# Designing a nanobody against RimM

The target is the PRC barrel domain of ribosome maturation factor RimM from Listeria monocytogenes serotype 4b.

Target sequence: ENEFYFHEIIGCIVVTTDGEELGEITEILTPGANDVWVVKGSDKKEKLIPYIADVVKEININDKKITIEVMEGL

Starting nanobody, numbered sequentially: QVQLQESGGGLVQPGGSLRLSCSASGSISSMSQLGWYRQALGKQRELVANIDSGGSINYIDSVKGRFTISRDNAKNMVYLQMNSLKPEDTAVYFCNAWERIPGSPYIFDLYWGQGTQVTVSS

Backbone model:
């Protein structure tokens, strides 16, 4: 079981595998089968990122950095 | 950009009913998910009900059988019928929509309404 407390995830900066910074995780939603992270960008728009292996590639709690892949299979 | 606006909240006695409405400023027919969340004082915002683009509906256990989510794509409306209300249902209720980002099959733009207060008290 992948166990991270919400307080460990909230505040992390999300970057893509190609180097784009999407923003900071501000809220975690639990709408069903997987957690979904709310990421607030510098433009103040909010995006949802699912916590699933196809998307989340690395979680570095010590650096407050999470790496995601946005275009799977390309 | 889609804007969401809730209405229909209020004060009601235990056992009563309310119907919440959520008006969208744009089309809801292509949204990947529409839903209602609620936030009680001092608590995190929690799911109440959602409906996906395929019509699959999910409710949290505490409202199952009492609440009904529905949508009217022609009017760009989402509804939550709340029956048999209990004091534990007291919260601010938020309408929620997820819009798929083109070229990104897993990431969504997130929209919230401003919230509507529901208070269940004698």
């Amino acid at each position: 079981e992948n166990e991270f407390y919400f307080h460990e995830i909230i505040g992390c900066i999300v970057v893509t595998t190609d180097g784009e910074e999407l923003g900071e995780i501000t809220e975690i939603l639990t709408p069903g089968a997987n957690d979904v992270w709310v990421v607030k960008g510098s433009d103040k728009k909010e995006k949802l990122i699912p916590y699933i292996a196809d998307v989340v590639k690395e979680i570095n709690i010590n650096d407050k950095k999470i790496t995601i892949e946005v275009m799977e299979g390309l | 950009q889609v804007q969401l606006q809730e209405s229909g909240g209020g004060l009601v006695q235990p056992g009563g009913s309310l119907r919440l409405s959520c008006s969208a400023s744009g089309s809801i027919s292509s949204m990947s998910q529409l839903g209602w969340y609620r936030q009680a004082l001092g608590k995190q915002r929690e799911l109440v009900a959602n409906i996906d683009s395929g019509g699959s509906i999910n409710y949290i256990d505490s409202v199952k059988g009492r609440f009904t989510i529905s949508r009217d794509n022609a009017k760009n409306m989402v509804y939550l019928q709340m029956n048999s209300l209990k004091p534990e249902d007291t919260a601010v209720y938020f309408c929620n929509a997820w819009e798929r980002i083109p070229g990104s099959p897993y990431i969504f733009d997130l929209y919230w309404g401003q919230g509507t207060q529901v208070t269940v008290s004698s």

All structures and binding effects described here are computed predictions, not measurements.

## 1. S104R

Ser104, in the nanobody's CDR3 loop, only grazes target Val70. Replacing it with arginine gives a predicted gain. Arg104 packs against Val70 and forms a salt bridge with target Glu20, probably because its long side chain carries a positive charge beyond serine's reach. This variant becomes the best design so far.

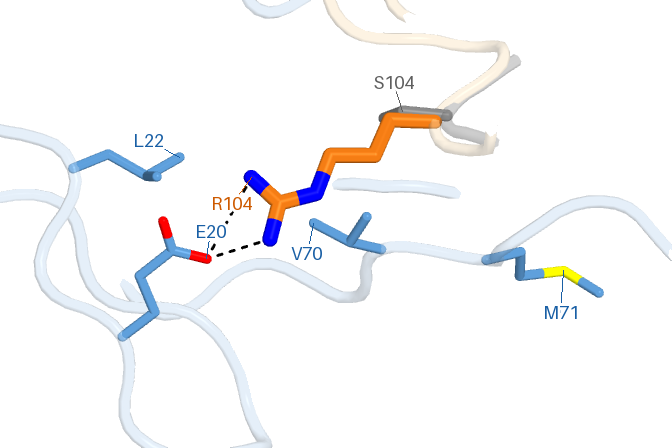
S104R near target Glu20 and Val70, with the old side chain gray, the new one orange and target residues blue. Here and below, any dashes link polar atoms that lie close in one sampled model; the text follows the consensus of the predictions, so the two can differ.

## 2. R104N + I107M

Arg104 contacts target Glu20 and Val70, while Ile107, also in CDR3, rests on target Lys47 and Val70. The modelled interaction gets weaker, and both mutations are dropped. Met107 adds contacts with target Leu22 and Ile49, but Asn104 loses the salt bridge, which may outweigh the extra packing.

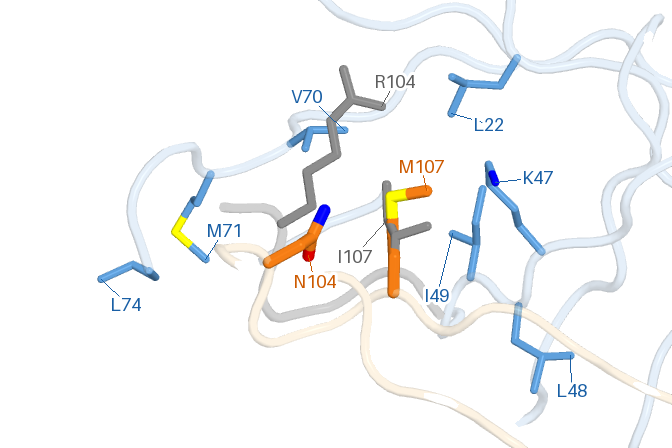
R104N + I107M among target Leu22, Lys47, Ile49 and Val70.

## 3. N50T + L110T

Asn50 in CDR2 lightly touches target Pro31. Leu110 in CDR3 packs on target Val38, Glu46 and Leu48 and forms a backbone hydrogen bond with Glu46. The pair brings a large predicted loss and is discarded. Thr50 has no steady target contact, and Thr110 keeps the hydrogen bond but loses Val38. Either change could be responsible.

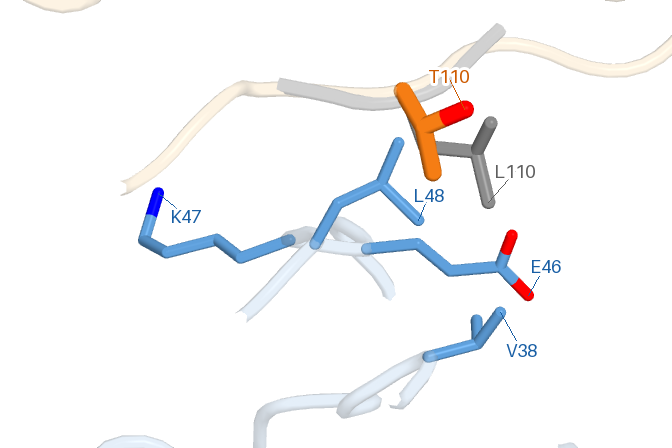
L110T beside target Val38, Glu46 and Leu48.

## 4. I101G

Ile101 in CDR3 lies against target Lys47. Glycine here is predicted to be deleterious, so isoleucine stays. Without a side chain, the residue loses its contact, suggesting that nonpolar packing along the lysine's hydrocarbon stem is useful. Glycine may also loosen the loop.

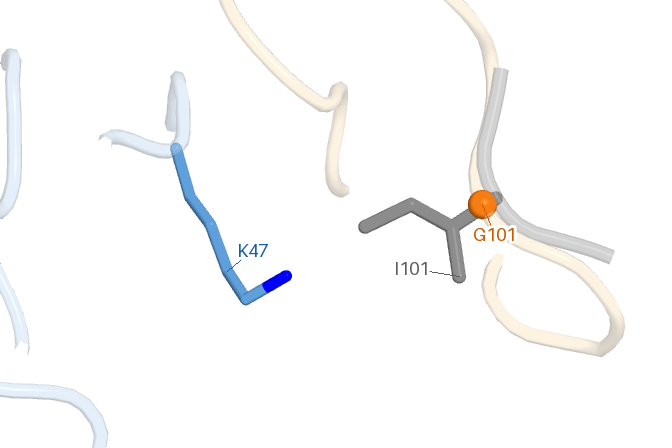
I101G next to target Lys47.

## 5. N50V + I107V

Asn50 brushes target Pro31, and Ile107 packs on target Lys47 and Val70. The predicted effect is strongly negative, and neither valine is kept. Val50 makes no steady contact, while Val107 retains both partners and adds target Ile49. These small contact changes do not explain so large a loss.

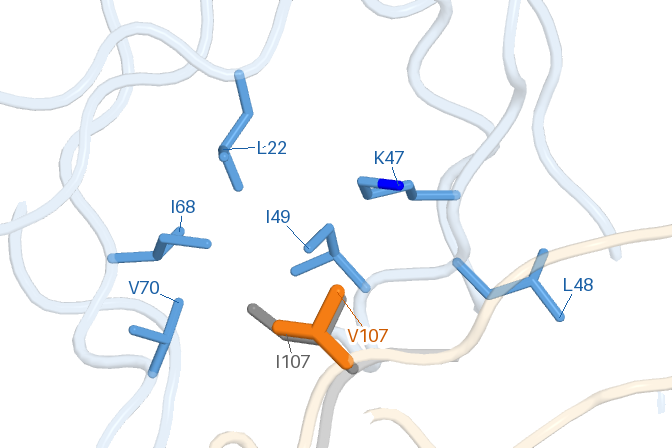
I107V among target Lys47, Ile49 and Val70.

## 6. I101H + D109N

Both CDR3 residues meet target Lys47, Ile101 through packing and Asp109 through a salt bridge. The modelled interaction becomes much weaker, so the pair is set aside. His101 and Asn109 only skim the lysine, and giving up both kinds of contact together may be what costs so much.

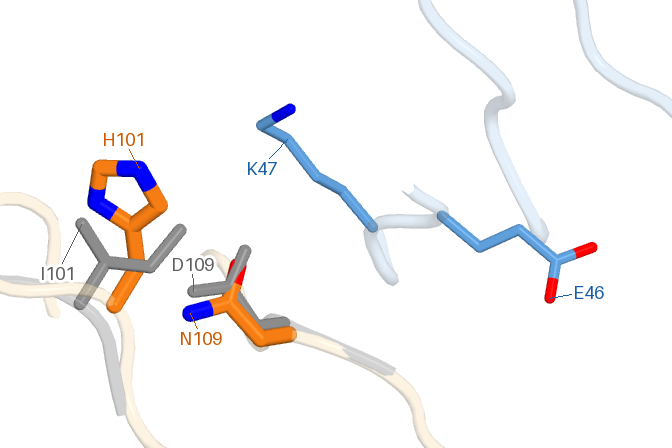
I101H + D109N near target Glu46 and Lys47.

## 7. F108M + D109N

Phe108 in CDR3 packs on target Leu48 and hydrogen-bonds to it, backbone to backbone; Asp109 pairs with target Lys47. This combination is predicted to be beneficial and becomes the best design so far. Met108 preserves both interactions with Leu48, while Asn109 gives up the salt bridge. The contacts do not account for the gain, but the bridge appears dispensable, which casts suspicion on His101 in variant 6.

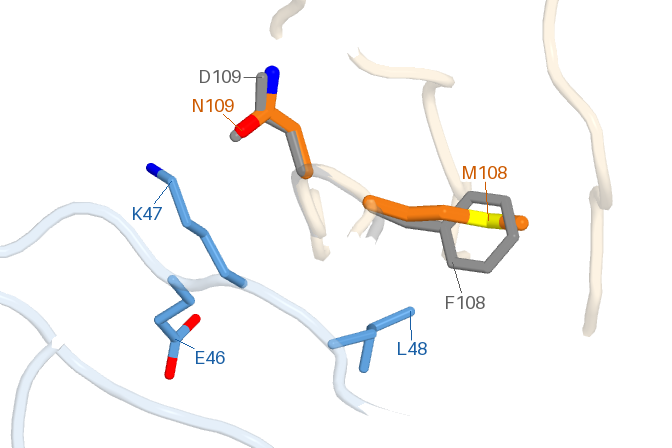
F108M + D109N along target Glu46, Lys47 and Leu48.

## 8. I107T

Ile107 sits against target Lys47 and Val70. Threonine produces a large predicted loss and is not retained. The variant has no reliably modelled binding position, so its contacts cannot be interpreted. A shorter side chain bearing a hydroxyl probably suits this largely nonpolar spot poorly.

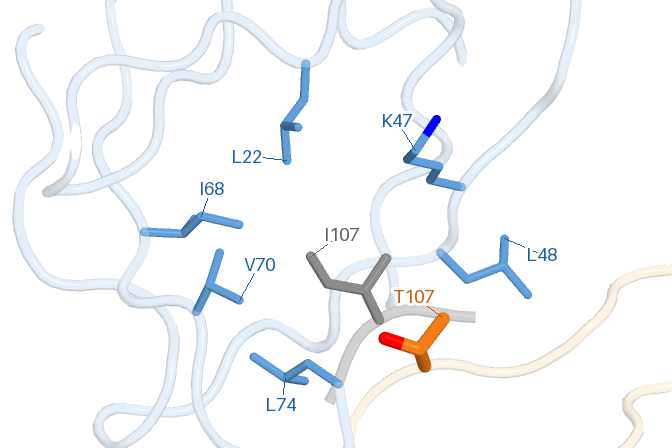
I107T with target Leu22, Lys47 and Val70.

## 9. Y106N + L110F

Tyr106 in CDR3 now packs on target Val55 and Glu72, and Leu110 on target Val38, Glu46 and Leu48. The variant is predicted to be strongly deleterious and is dropped. Yet Asn106 hydrogen-bonds to the target backbone at Glu69, Val70 and Met71, and Phe110 adds packing on target Leu29 and Lys47. More contacts need not mean a better fit: the bulky ring might strain the interface, though neither mutation is isolated.

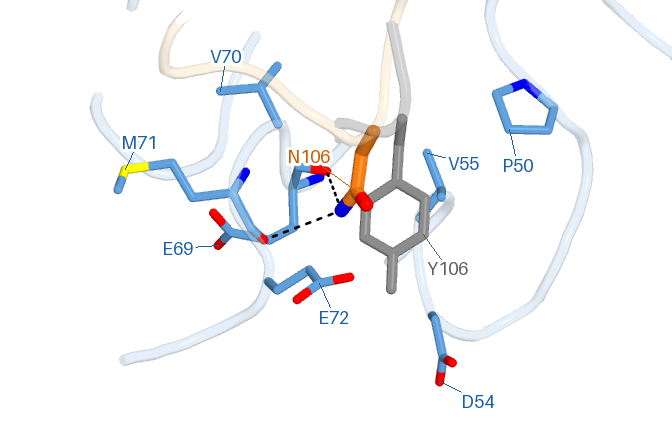
Y106N near target Val55, Glu69, Val70 and Met71.

## 10. L110D

Leu110 covers target Val38, Glu46 and Leu48. With aspartate, the modelled interaction gets much weaker, so leucine remains. No trustworthy arrangement of the complex emerges. A carboxylate is probably costly to bury against valine and leucine, and Glu46 may repel it.

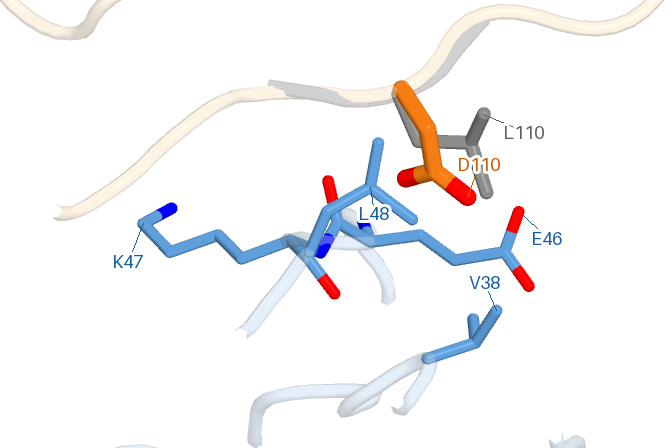
L110D overlaid on the earlier design's pose, beside target Val38, Glu46 and Leu48.

## 11. Y106Q + L110F

Tyr106 contacts target Val55 and Glu72, while Leu110 lies on target Val38, Glu46 and Leu48. The result is a large predicted loss, and neither mutation goes forward. How this variant would dock is uncertain. It shares Phe110 with variant 9, but both also remove the tyrosine, so the cause remains open.

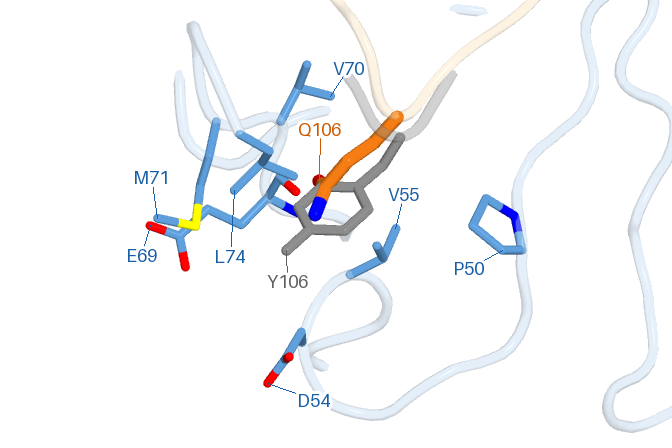
Y106Q with target Asp54, Val55 and Val70.

## 12. W98E + M108R

Trp98 in CDR3 packs on target Pro31 and Leu48; Met108 packs on Leu48 and bonds to its backbone. The predicted effect is positive, making this the best design so far. Glu98 touches only Leu48, Arg108 keeps just the backbone hydrogen bond, and Leu110 gains packing on target Lys47. The contacts offer no clear explanation, although the opposite charges introduced might stabilize the loop.

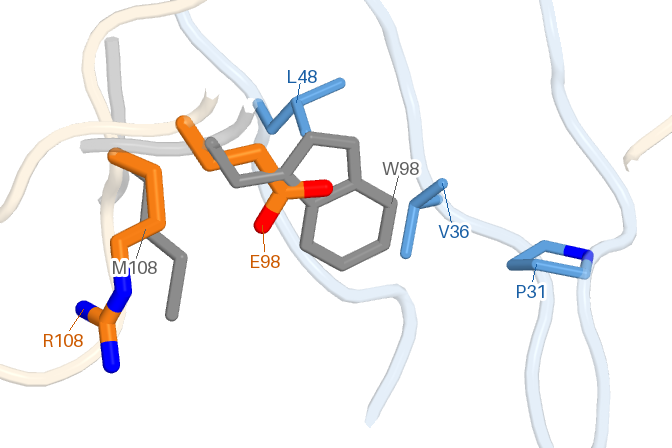
W98E + M108R near target Pro31 and Leu48.

## 13. Y106R

In the best design so far, Tyr106 rests on target Asp54 and Val55. Arginine is predicted to be neutral, and tyrosine is retained. Arg106 extends the packing to target Glu69, Val70 and Met71 and hydrogen-bonds to the backbone of Asp54, Val70 and Met71. It also approaches target Lys57, whose like charge may cancel the benefit.

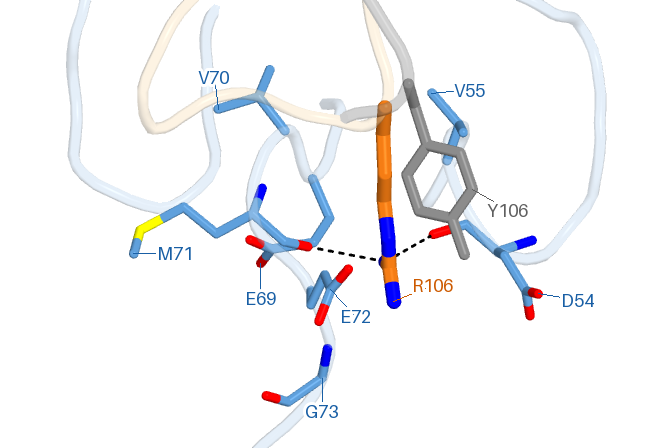
Y106R among target Asp54, Val55, Glu69, Val70 and Met71.

## 14. L110A

Leu110 now packs on target Val38, Glu46, Lys47 and Leu48. Trimming it to alanine gives a predicted loss, so the mutation is discarded. The backbone hydrogen bond to Glu46 survives, and the nanobody's Trp112 gains a hydrogen bond to that residue, but Ala110 packs only on Leu48. A methyl group seems too small to cover this patch.

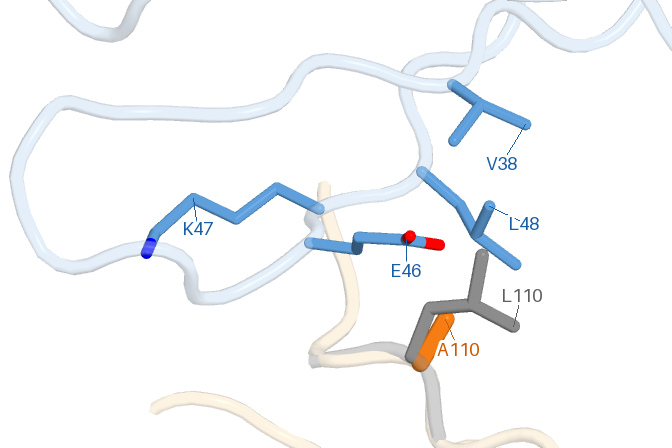
L110A facing target Val38, Glu46, Lys47 and Leu48.

## 15. I101D + N109D

Ile101 packs on target Lys47, while Asn109 makes only glancing contact with it and target Glu46. The modelled interaction weakens, and the pair is dropped. Both aspartates form salt bridges with Lys47, but the lysine loses its packing with Ile101 and Leu110, and the nanobody's Arg104 comes close to its positive charge. Nonpolar contact seems to serve this lysine better than added acids do.

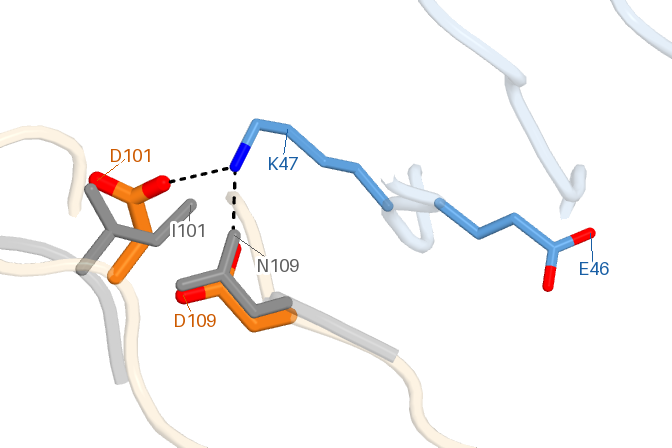
I101D + N109D around target Glu46 and Lys47.

## 16. Q33T + L110T

Gln33 in CDR1 has no steady target contact, whereas Leu110 packs on target Val38, Glu46, Lys47 and Leu48. The predicted effect is neutral, and the best design so far is unchanged. Thr33 also makes no steady contact. Thr110 loses Val38 but keeps the other partners and the backbone bond, apparently enough here. This hints that N50T contributed to the loss in variant 3, although the surrounding sequence differs.

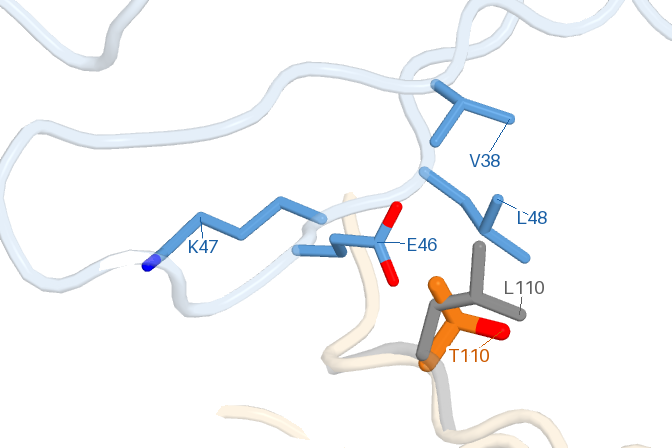
L110T against target Val38, Glu46, Lys47 and Leu48.

## 17. P105W + L110H

Pro105 in CDR3 grazes target Met71, Glu72 and Gly73; Leu110 lies across target Val38, Glu46, Lys47 and Leu48. A large predicted loss follows, and neither mutation is kept. The nanobody binds in a different modelled orientation, with Trp105 on target Leu22, Lys47, Ile49 and Val70. His110 loses the backbone hydrogen bond and only brushes Glu46. Either mutation could have disturbed the loop's fit.

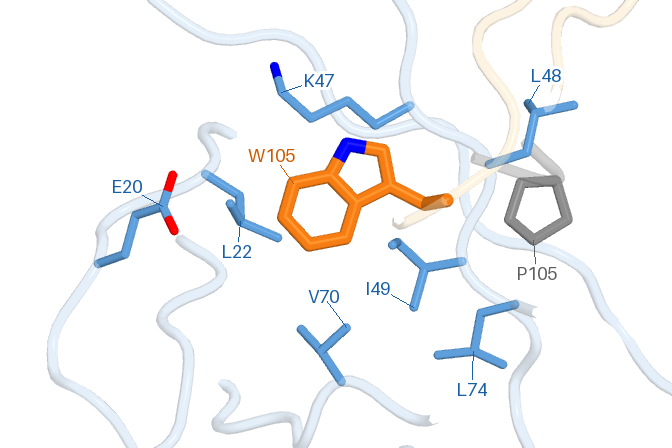
P105W near target Leu22, Lys47, Ile49 and Val70, with the earlier nanobody overlaid on the variant's pose.

## The final design

Variant 12 is the best overall, carrying W98E + S104R + F108R + D109N relative to the start. Its interface is modelled with confidence, and its predicted gain over the starting nanobody is large.

Final sequence: QVQLQESGGGLVQPGGSLRLSCSASGSISSMSQLGWYRQALGKQRELVANIDSGGSINYIDSVKGRFTISRDNAKNMVYLQMNSLKPEDTAVYFCNAEERIPGRPYIRNLYWGQGTQVTVSS

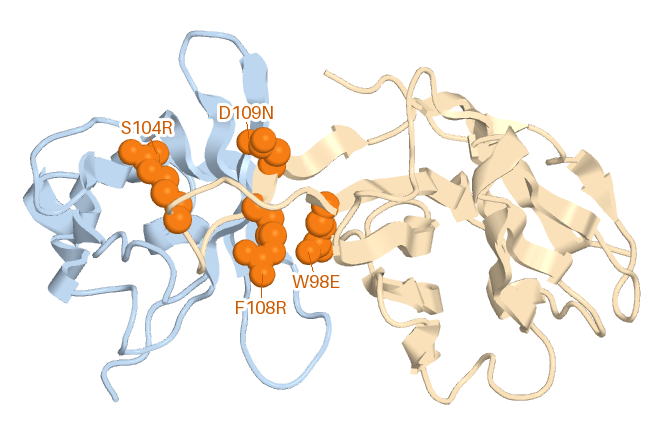
The final complex, with the target pale blue, the nanobody pale orange and side chains that differ from the start as orange spheres.

## What this target wants from a binder

The predictions favor a CDR3 whose residues 108 and 110 hydrogen-bond to the backbone of target Leu48 and Glu46, flanked by nonpolar packing. They favor isoleucine at 101 against target Lys47, isoleucine at 107 against target Val70, and a medium-sized, uncharged side chain at 110, such as leucine, over target Val38 and Leu48. Arginine at 104 supplies a useful salt bridge to target Glu20. Tyrosine or arginine suits 106, beside target Asp54 and Val55, while 98 and 108 need not be aromatic and 109 need not be acidic.

The nanobody's framework adds contacts whose importance is untested: Tyr37 and Trp112 on target Leu29, Leu47 on target Pro31, Gln44 on target Phe6, and Arg45 paired with target Glu27.

The predictions disfavor glycine at 101, threonine at 107, and alanine or aspartate at 110. Replacing Asn50, placing a ring at 110 and surrounding target Lys47 with acids also look unfavorable, though each appears only in variants with more than one mutation.